# Substitutions in a minibinder for an AraC effector-binding domain-containing protein

The surface in question, on an AraC effector-binding domain-containing protein, spans helices, strands and proline-rich loops. It mixes aromatic and aliphatic side chains with several acidic ones.

Target sequence: MTVEPTSAGPRVEIRSEQPCVAISVTTTPSEWGGVGTLVIEALEWLAARGLTPAGAPFLRHRLVGDGGRPFRLEIGWPVEAPVEGAGRVVAGVIPAGRYAVLVHAGHPDRLPESCKALELWGADRGLEWDVHRDGAEEVWGGRFEFYLTDPAERPDPEEWLTEIAYRVRDEPAG

Starting binder, 82 residues: GLSPMMELLLEAAEAAGIDPDDLEGMSFAEIFQALVETGDAEDIFDFLEESSDDDEVVWQFARMLWHYFARKHLRKSRRRRR

The predicted pose of the binder on its target:
Amino acid sequence: MTVEPTSAGPRVEIRSEQPCVAISVTTTPSEWGGVGTLVIEALEWLAARGLTPAGAPFLRHRLVGDGGRPFRLEIGWPVEAPVEGAGRVVAGVIPAGRYAVLVHAGHPDRLPESCKALELWGADRGLEWDVHRDGAEEVWGGRFEFYLTDPAERPDPEEWLTEIAYRVRDEPAG
Amino acid sequence: GLSPMMELLLEAAEAAGIDPDDLEGMSFAEIFQALVETGDAEDIFDFLEESSDDDEVVWQFARMLWHYFARKHLRKSRRRRR
């Protein structure tokens, strides 16, 4: 009898809808310094309302251009129940559906290897991502990174767990 | 040679005022802790914005920092508010 796999290889999971809050930003990796504090803004927004996150913080890729630039991200936190957004903090959901999931174990500089592994795994199984092209950009229905490890508890990045989750179409490609 | 991520970490630590000689022989984790305990979040992110390193390396490093500061800030907020 297997226990819950936390670092197992790639798999498909069916996930329930999860309420969240996020700040949306269009940016490039070299401009990350200017948007890095937005996650703190989202946390302070929750704290001012007496709320705490229900789980790990996430990055969500909404739009991805060729070579990944420019792109639109949501930086956010799951919450226990729906809330009303205000200002830059929007209320939303992590959508329900089928997700191809892989937990990256180790230093984040190797995260691209895990993303590639998940993508190859899905292609081998005929999975189709919930994505469509709009001009030069890919529009993703659910492409997430969940940062599972608290760095204050595990300061060695080699012990960190990052969950990669790509929403999969539920029906054959049409 | 050093990985691009380790080189960026060392540059960030130096920009935060940490003496490079104090970092000799330290692991990535040890240097990362020194940086985040010494530097201000805003100053460290400002350093990254000015960095000329590869976009992929900067992007991965920024993820580590925002993840760290987000969780640290959450603990401070809980203690102050409750």

All structures and binding effects here come from computation, not experiment. Each candidate is built on the baseline, the best design so far, and compared with it.

## Candidate 1: W to E at position 59, H to L at position 67

Q: The starting binder has no reliable pose, so its contacts are unknown. Assume these helix 4 substitutions are introduced. Is binding predicted to drop?

A: Yes, it is predicted to drop. There is still no dependable pose to explain why.

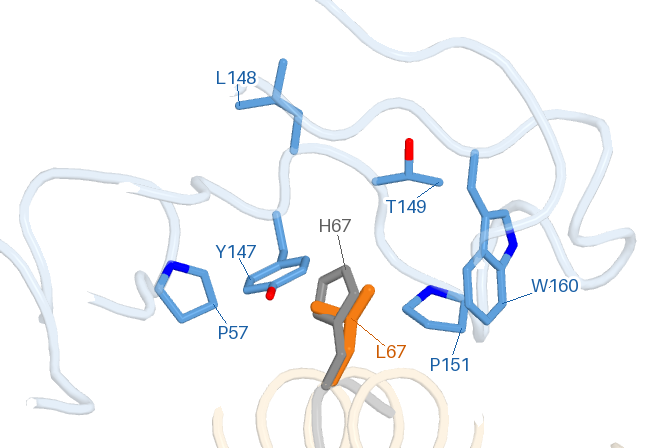
H to L at position 67 (old side chain gray, new orange), with target P57, Y147 and W160 in blue. In every panel, a dashed line is a polar contact in that particular model; some don't hold up in repeat predictions, and the text doesn't count them.

## Candidate 2: V to I at position 58, H to Q at position 67

Q: Neither original residue has known contacts. If both were replaced, would predicted binding suffer?

A: No, it would improve greatly, and this becomes the baseline. I58 rests against target W32, and Q67 against target Y147 and W160. Either may help seat helix 4 on these aromatic rings.

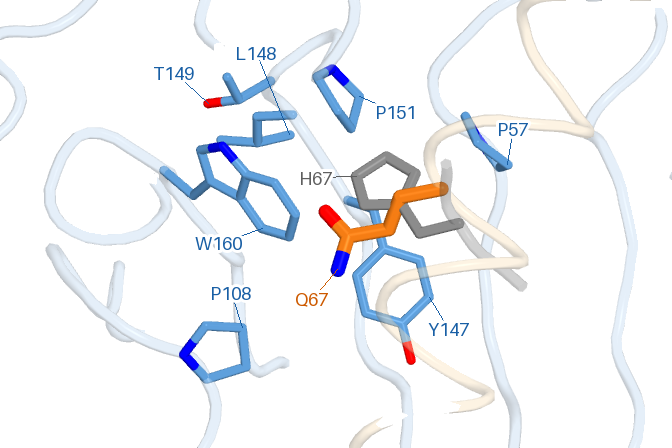
H to Q at position 67, with target Y147, P151 and W160.

## Candidate 3: L to A at position 48, S to D at position 77

Q: L48, in helix 3, has no consistent target contact, while S77 grazes target A47. Do these substitutions render the binder less effective?

A: Yes, far less effective, by prediction. D77 settles against target A47, and A48 remains unengaged. Alanine might weaken the binder's own packing, or aspartate might sit poorly beside a nonpolar residue.

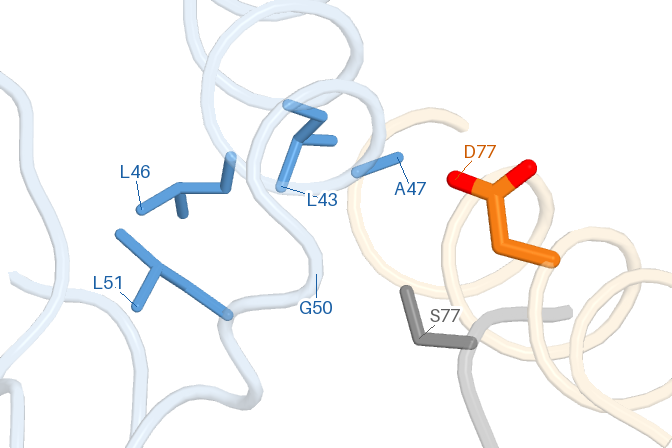
S to D at position 77, with target L43, L46 and A47.

## Candidate 4: L to I at position 48, Q to H at position 60

Q: L48 lacks a regular partner, and Q60 brushes target P108, D109 and P112. Does this pair make the binder bind better?

A: No, predicted binding is much worse. H60 leans on target P112, while I48 finds no partner. The binder shifts and loses contacts with target P29, L59 and W77, a plausible cause.

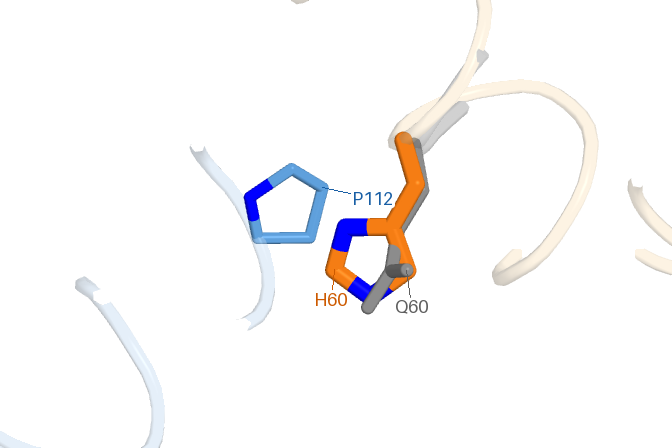
Q to H at position 60, with target P112 and the old binder overlaid on the new pose.

## Candidate 5: A to V at position 70, R to A at position 81

Q: A70 nestles against target P57 and W77, while loop residue R81 has no lasting contact. Is this variant an upgrade or a downgrade for binding?

A: A predicted downgrade, despite added contacts with target F58 and A47. V70 keeps target W77 but trades P57 for L43, and the binder's A81 stays free. Branched valine may fit this spot less well.

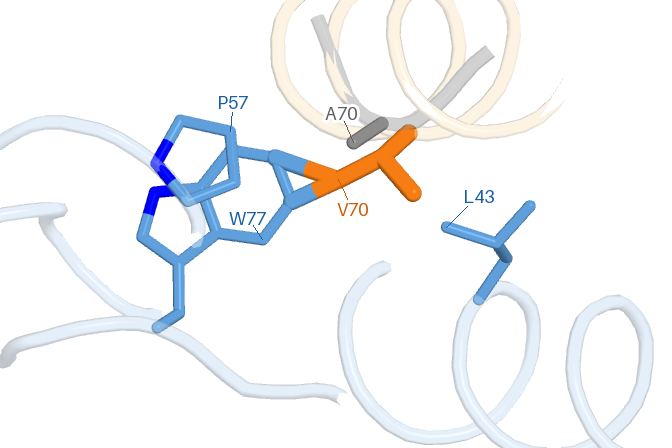
A to V at position 70, with target L43, P57 and W77.

## Candidate 6: L to H at position 48, R to I at position 71

Q: L48 has no regular partner. R71 lies against target P57 and D150 and hydrogen-bonds to the target backbone at Y147 and T149. Assume both are replaced. Is binding predicted to drop?

A: Yes, it is predicted to drop sharply, leaving no reliable pose. Isoleucine's side chain cannot form hydrogen bonds, which may contribute.

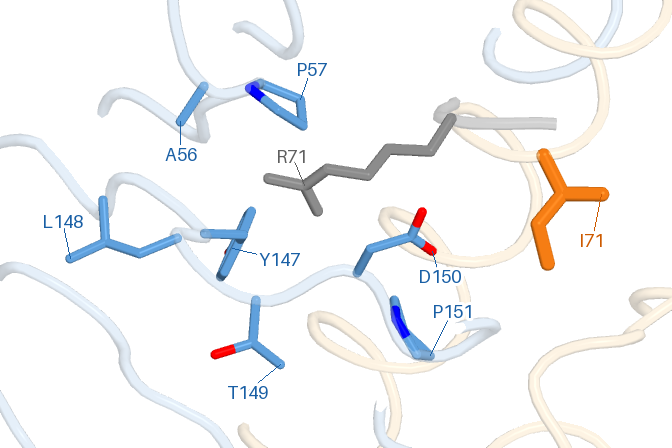
R to I at position 71, overlaid on the baseline pose, with target Y147, T149 and D150.

## Candidate 7: Q to A at position 33, W to E at 59, M to E at 64, H to Y at 73

Q: Q33 touches target P155; W59 meets target W32, L59 and L73; M64 sits among target H107, P108, P157 and W160; and H73 touches target L43. If all four were changed, would binding suffer?

A: Yes, modelled binding would suffer badly, and the pose becomes uncertain. Putting a charge in M64's largely nonpolar surroundings is one possible cause.

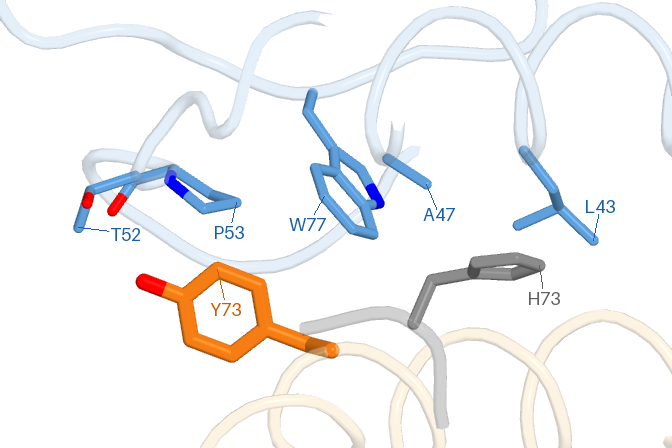
H to Y at position 73, overlaid on the baseline pose, with target L43, A47 and W77.

## Candidate 8: F to W at position 32, A to I at 41, F to R at 69, R to H at 75

Q: F32 contacts target W160, A41 contacts target I40, F69 skims target L43, and R75 forms a salt bridge with target D150. Do these substitutions render the binder less effective?

A: Yes, it is predicted to be far less effective, with no settled placement. Larger side chains may crowd the interface, and mostly neutral histidine would probably forfeit the salt bridge.

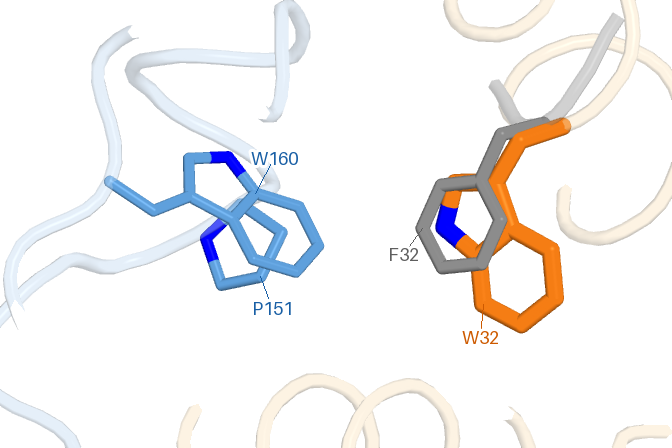
F to W at position 32, overlaid on the baseline pose, with target P151 and W160.

## Candidate 9: L to K at position 48, I to M at position 58

Q: L48 makes no persistent contact, and I58 rests on target W32. Does this pair improve binding?

A: No, computed binding is much worse, and no trustworthy pose emerges. Lysine may disturb hydrophobic packing, or flexible methionine may brace target W32 less well.

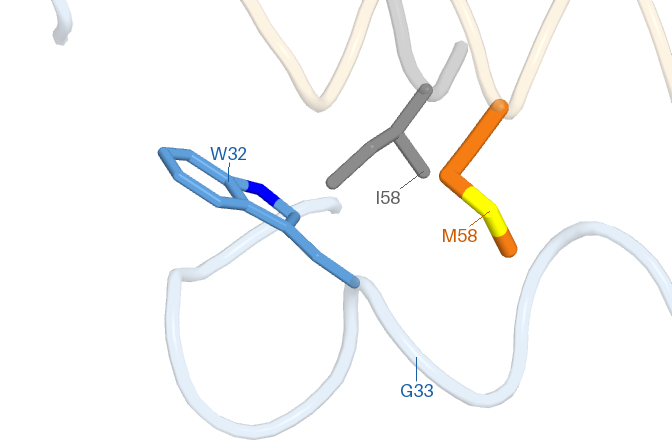
I to M at position 58, with target W32 and G33.

## Candidate 10: F to W at position 28, F to R at position 45

Q: F28, in helix 2, meets target P157, and F45, in helix 3, covers target G36 and V39. For binding, is this an upgrade or a downgrade?

A: A large predicted downgrade, without a dependable pose. Arginine probably suits that nonpolar patch poorly, although tryptophan's bulk could also matter.

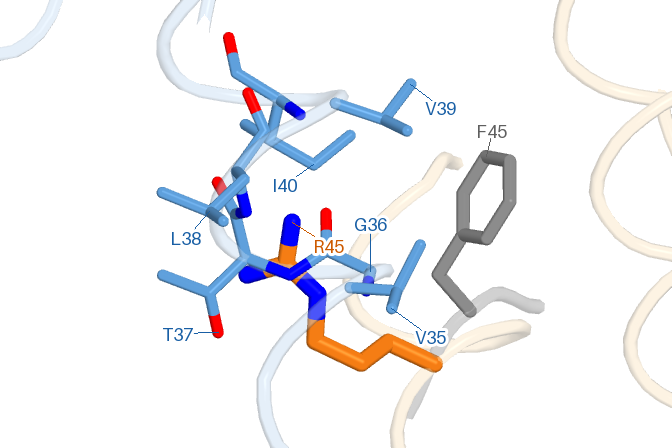
F to R at position 45, overlaid on the baseline pose, with target V35, G36 and V39.

## Candidate 11: I to H at position 58, Y to M at position 68

Q: I58 touches target W32, and Y68 lies across target P151 and A152. Assume both substitutions are introduced. Is binding predicted to drop?

A: Yes, it is predicted to fall steeply, with the pose unresolved. Added polarity at 58 or the missing ring at 68 could loosen the packing.

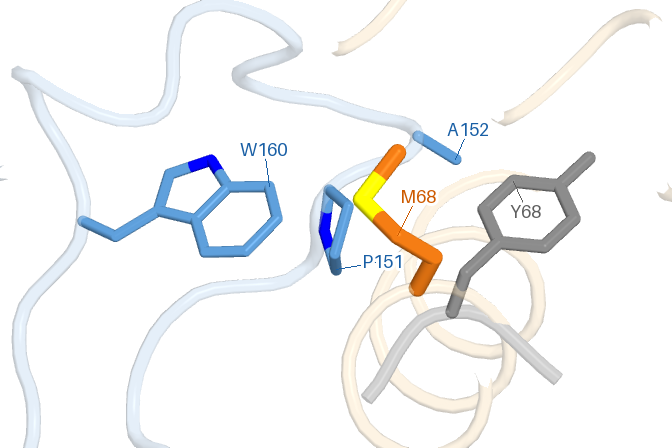
Y to M at position 68, overlaid on the baseline pose, with target P151, A152 and W160.

## Candidate 12: Q to F at position 33, E to D at position 49

Q: Q33 contacts target P155, while E49 just reaches target W32 and G34. If these substitutions were made, would binding suffer?

A: Yes, predicted binding would suffer greatly, and the binder cannot be placed reliably. Phenylalanine may be too bulky beside that target loop, but the two effects are not separated.

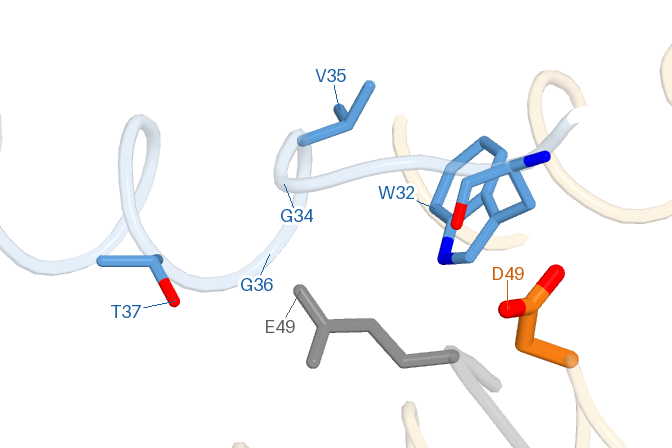
E to D at position 49, overlaid on the baseline pose, with target W32 and G34.

## Candidate 13: Q to R at position 67, R to N at position 75

Q: Q67 sits against target Y147 and W160, and R75 pairs with target D150. Does changing both render the binder less effective?

A: Yes, far less effective in the model, with no clear pose. Neutral asparagine cannot keep the salt bridge, and arginine may crowd the aromatic site.

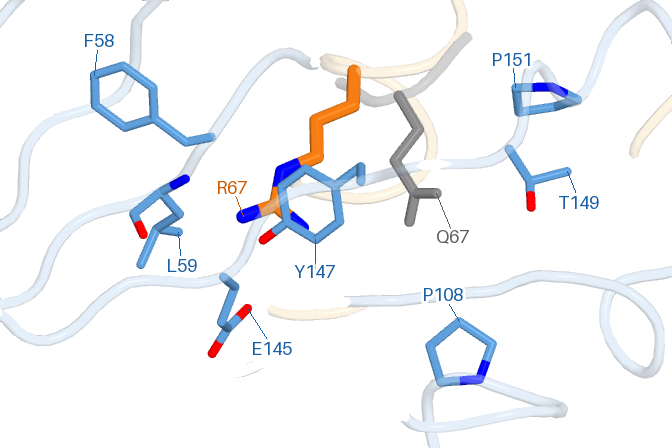
Q to R at position 67, overlaid on the baseline pose, with target E145, Y147 and P151.

## Candidate 14: L to Q at position 48, R to L at position 71

Q: L48 has no consistent partner, while R71 touches target P57 and D150 and bonds to the target backbone at Y147 and T149. Does this variant bind better?

A: No, it is expected to bind much worse, and its pose is uncertain. Losing R71's hydrogen bonds is again a plausible reason, though position 48 again changes too.

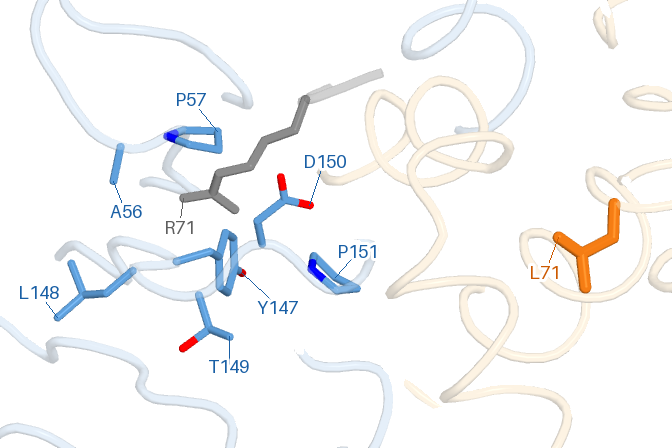
R to L at position 71, overlaid on the baseline pose, with target Y147, T149 and D150.

## Candidate 15: E to D at position 49, W to E at position 59

Q: E49 grazes target W32 and G34, and W59 contacts target W32, L59 and L73. Is this variant an upgrade or a downgrade for binding?

A: A large predicted upgrade, and the new baseline. D49 hydrogen-bonds to the target backbone at W32 and G33, and E59 forms a salt bridge with target R69. Binder Q33 and D46 gain bonds to the backbone of target P151 and G34, respectively.

Shorter aspartate may position its carboxylate better against the loop. Both substitutions appear earlier in losing candidates, so their effect seems to depend on the accompanying sequence.

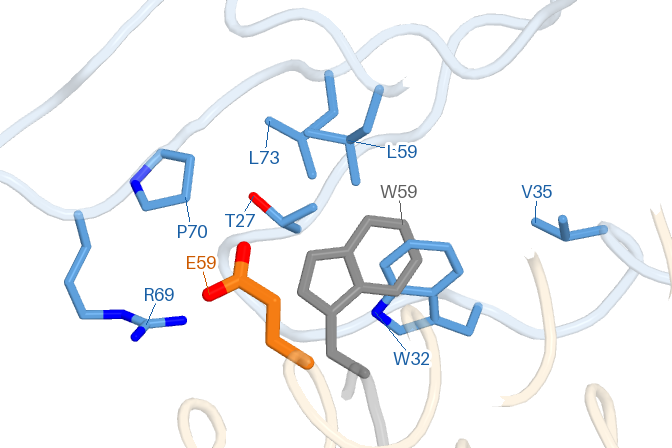
W to E at position 59, with target W32, L59, R69 and L73.

## Candidate 16: A to V at position 41, M to L at 64, R to Q at 71, R to E at 82

Q: A41 meets target G36 and I40; M64 contacts target H107, P108, P157 and W160; R71 bonds to the target backbone; and R82 is unengaged. Assume all four change. Is binding predicted to drop?

A: Yes, it is predicted to drop sharply. Q71 keeps the hydrogen bonds and E82 stays free, but V41 loses target G36, and L64 loses target H107 and P157. Helix 2 also loses packing against target W160 and P155, so a looser fit may be responsible.

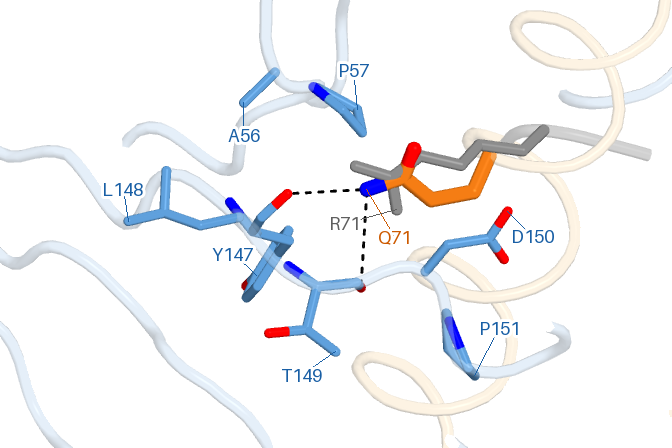
R to Q at position 71, with target Y147, T149 and D150.

## Candidate 17: D to P at position 55, Q to T at 60, W to L at 66, H to Y at 73

Q: D55 hydrogen-bonds to target S30 and touches target R69, and Q60 brushes target P108, D109 and P112. W66 contacts a broad patch including target V39, I75 and W77 and bonds to the backbone of target F58. H73 touches target L43. If all four were replaced, would binding suffer?

A: No, predicted binding would improve, making this the baseline. P55 rests on target S30, T60 on target P108 and D109, and Y73 on target I40, L43 and E44. L66 keeps only target I75, and E59 exchanges its salt bridge for contact with target P29. Fuller packing at 60 and 73 may outweigh the losses, but no substitution is isolated.

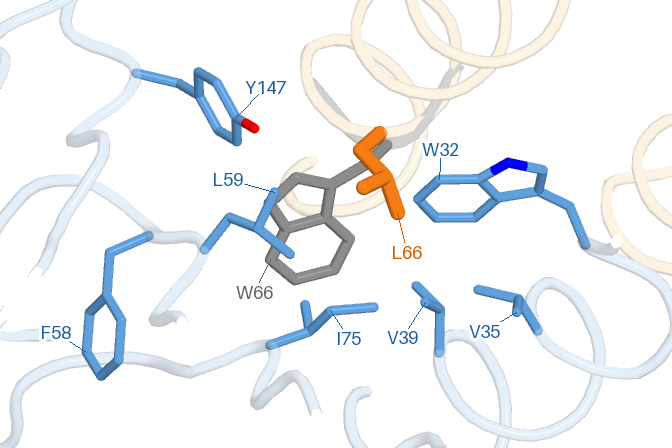
W to L at position 66, with target V39, F58, I75 and Y147.

## Candidate 18: A to L at position 29, E to L at 59, A to V at 62, L to I at 74

Q: A29 skims target P155, D156 and P157; E59 touches target P29; A62 meets target W32; and L74 contacts target L43 and P53. Do these substitutions render the binder less effective?

A: Yes, far less effective, by prediction. Binder L29 has no stable contact, binder L59 meets target H61, V62 meets target V39, and I74 touches target A47, P53 and W77. Added bulk may explain why the binder shifts, costing helix 2 its contacts with target P151, P157 and W160.

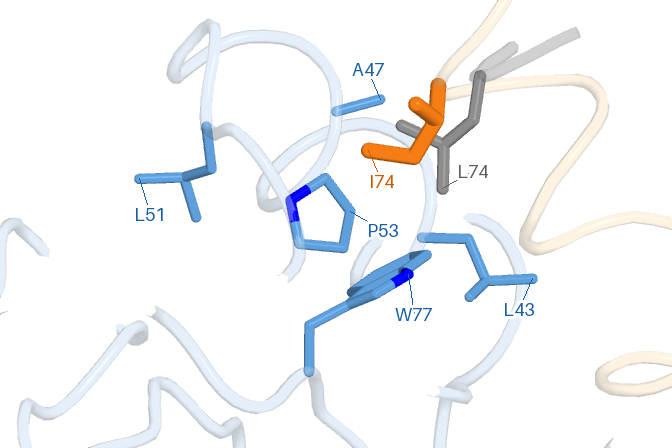
L to I at position 74, with target L43, A47, P53 and W77.

## The resulting design and what this target wants

Candidate 17 is the best overall, with a confidently modelled interface and far better predicted binding than the start. It carries D49, P55, I58, E59, T60, L66, Q67 and Y73.

Final sequence: GLSPMMELLLEAAEAAGIDPDDLEGMSFAEIFQALVETGDAEDIFDFLDESSDDPEVIETFARMLLQYFARKYLRKSRRRRR

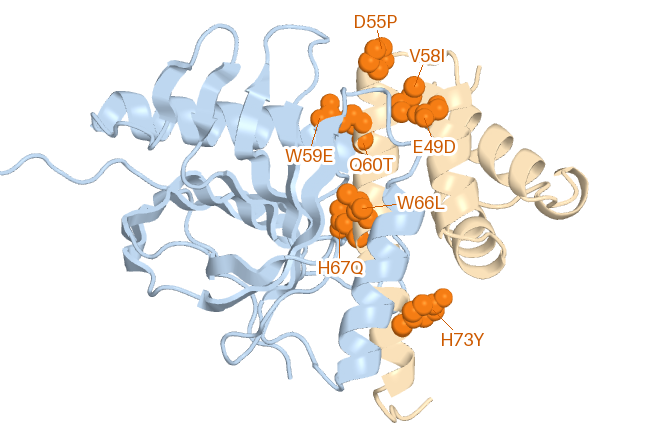
The final complex, with the target pale blue, the binder pale orange and side chains that differ from the start as orange spheres.

The predictions favor a binder whose helix 4 carries most of the interface, supported by helices 2 and 3. Because substitutions always come in groups, preferences at single positions are inferences.

For packing, they favor aromatic binder residues at 28, 32, 45, 68 and 73, methionine at 64, small side chains at 41, 62 and 70, and aliphatic ones at 58 and 74. Leucine also seems preferred at 48, where it touches target W32 in the final model.

For polar contacts, they favor aspartates at 46 and 49 facing the target backbone from W32 to G34, and glutamines at 33 and 67 near target P151. Arginines at 63 and 75 pair with target E145 and D150, while arginine at 71 bonds to the target backbone.

The predictions argue against charges at binder positions 45 and 64, nonpolar replacements at 71, losing the charge at 75, and extra bulk along the contact face of helix 2.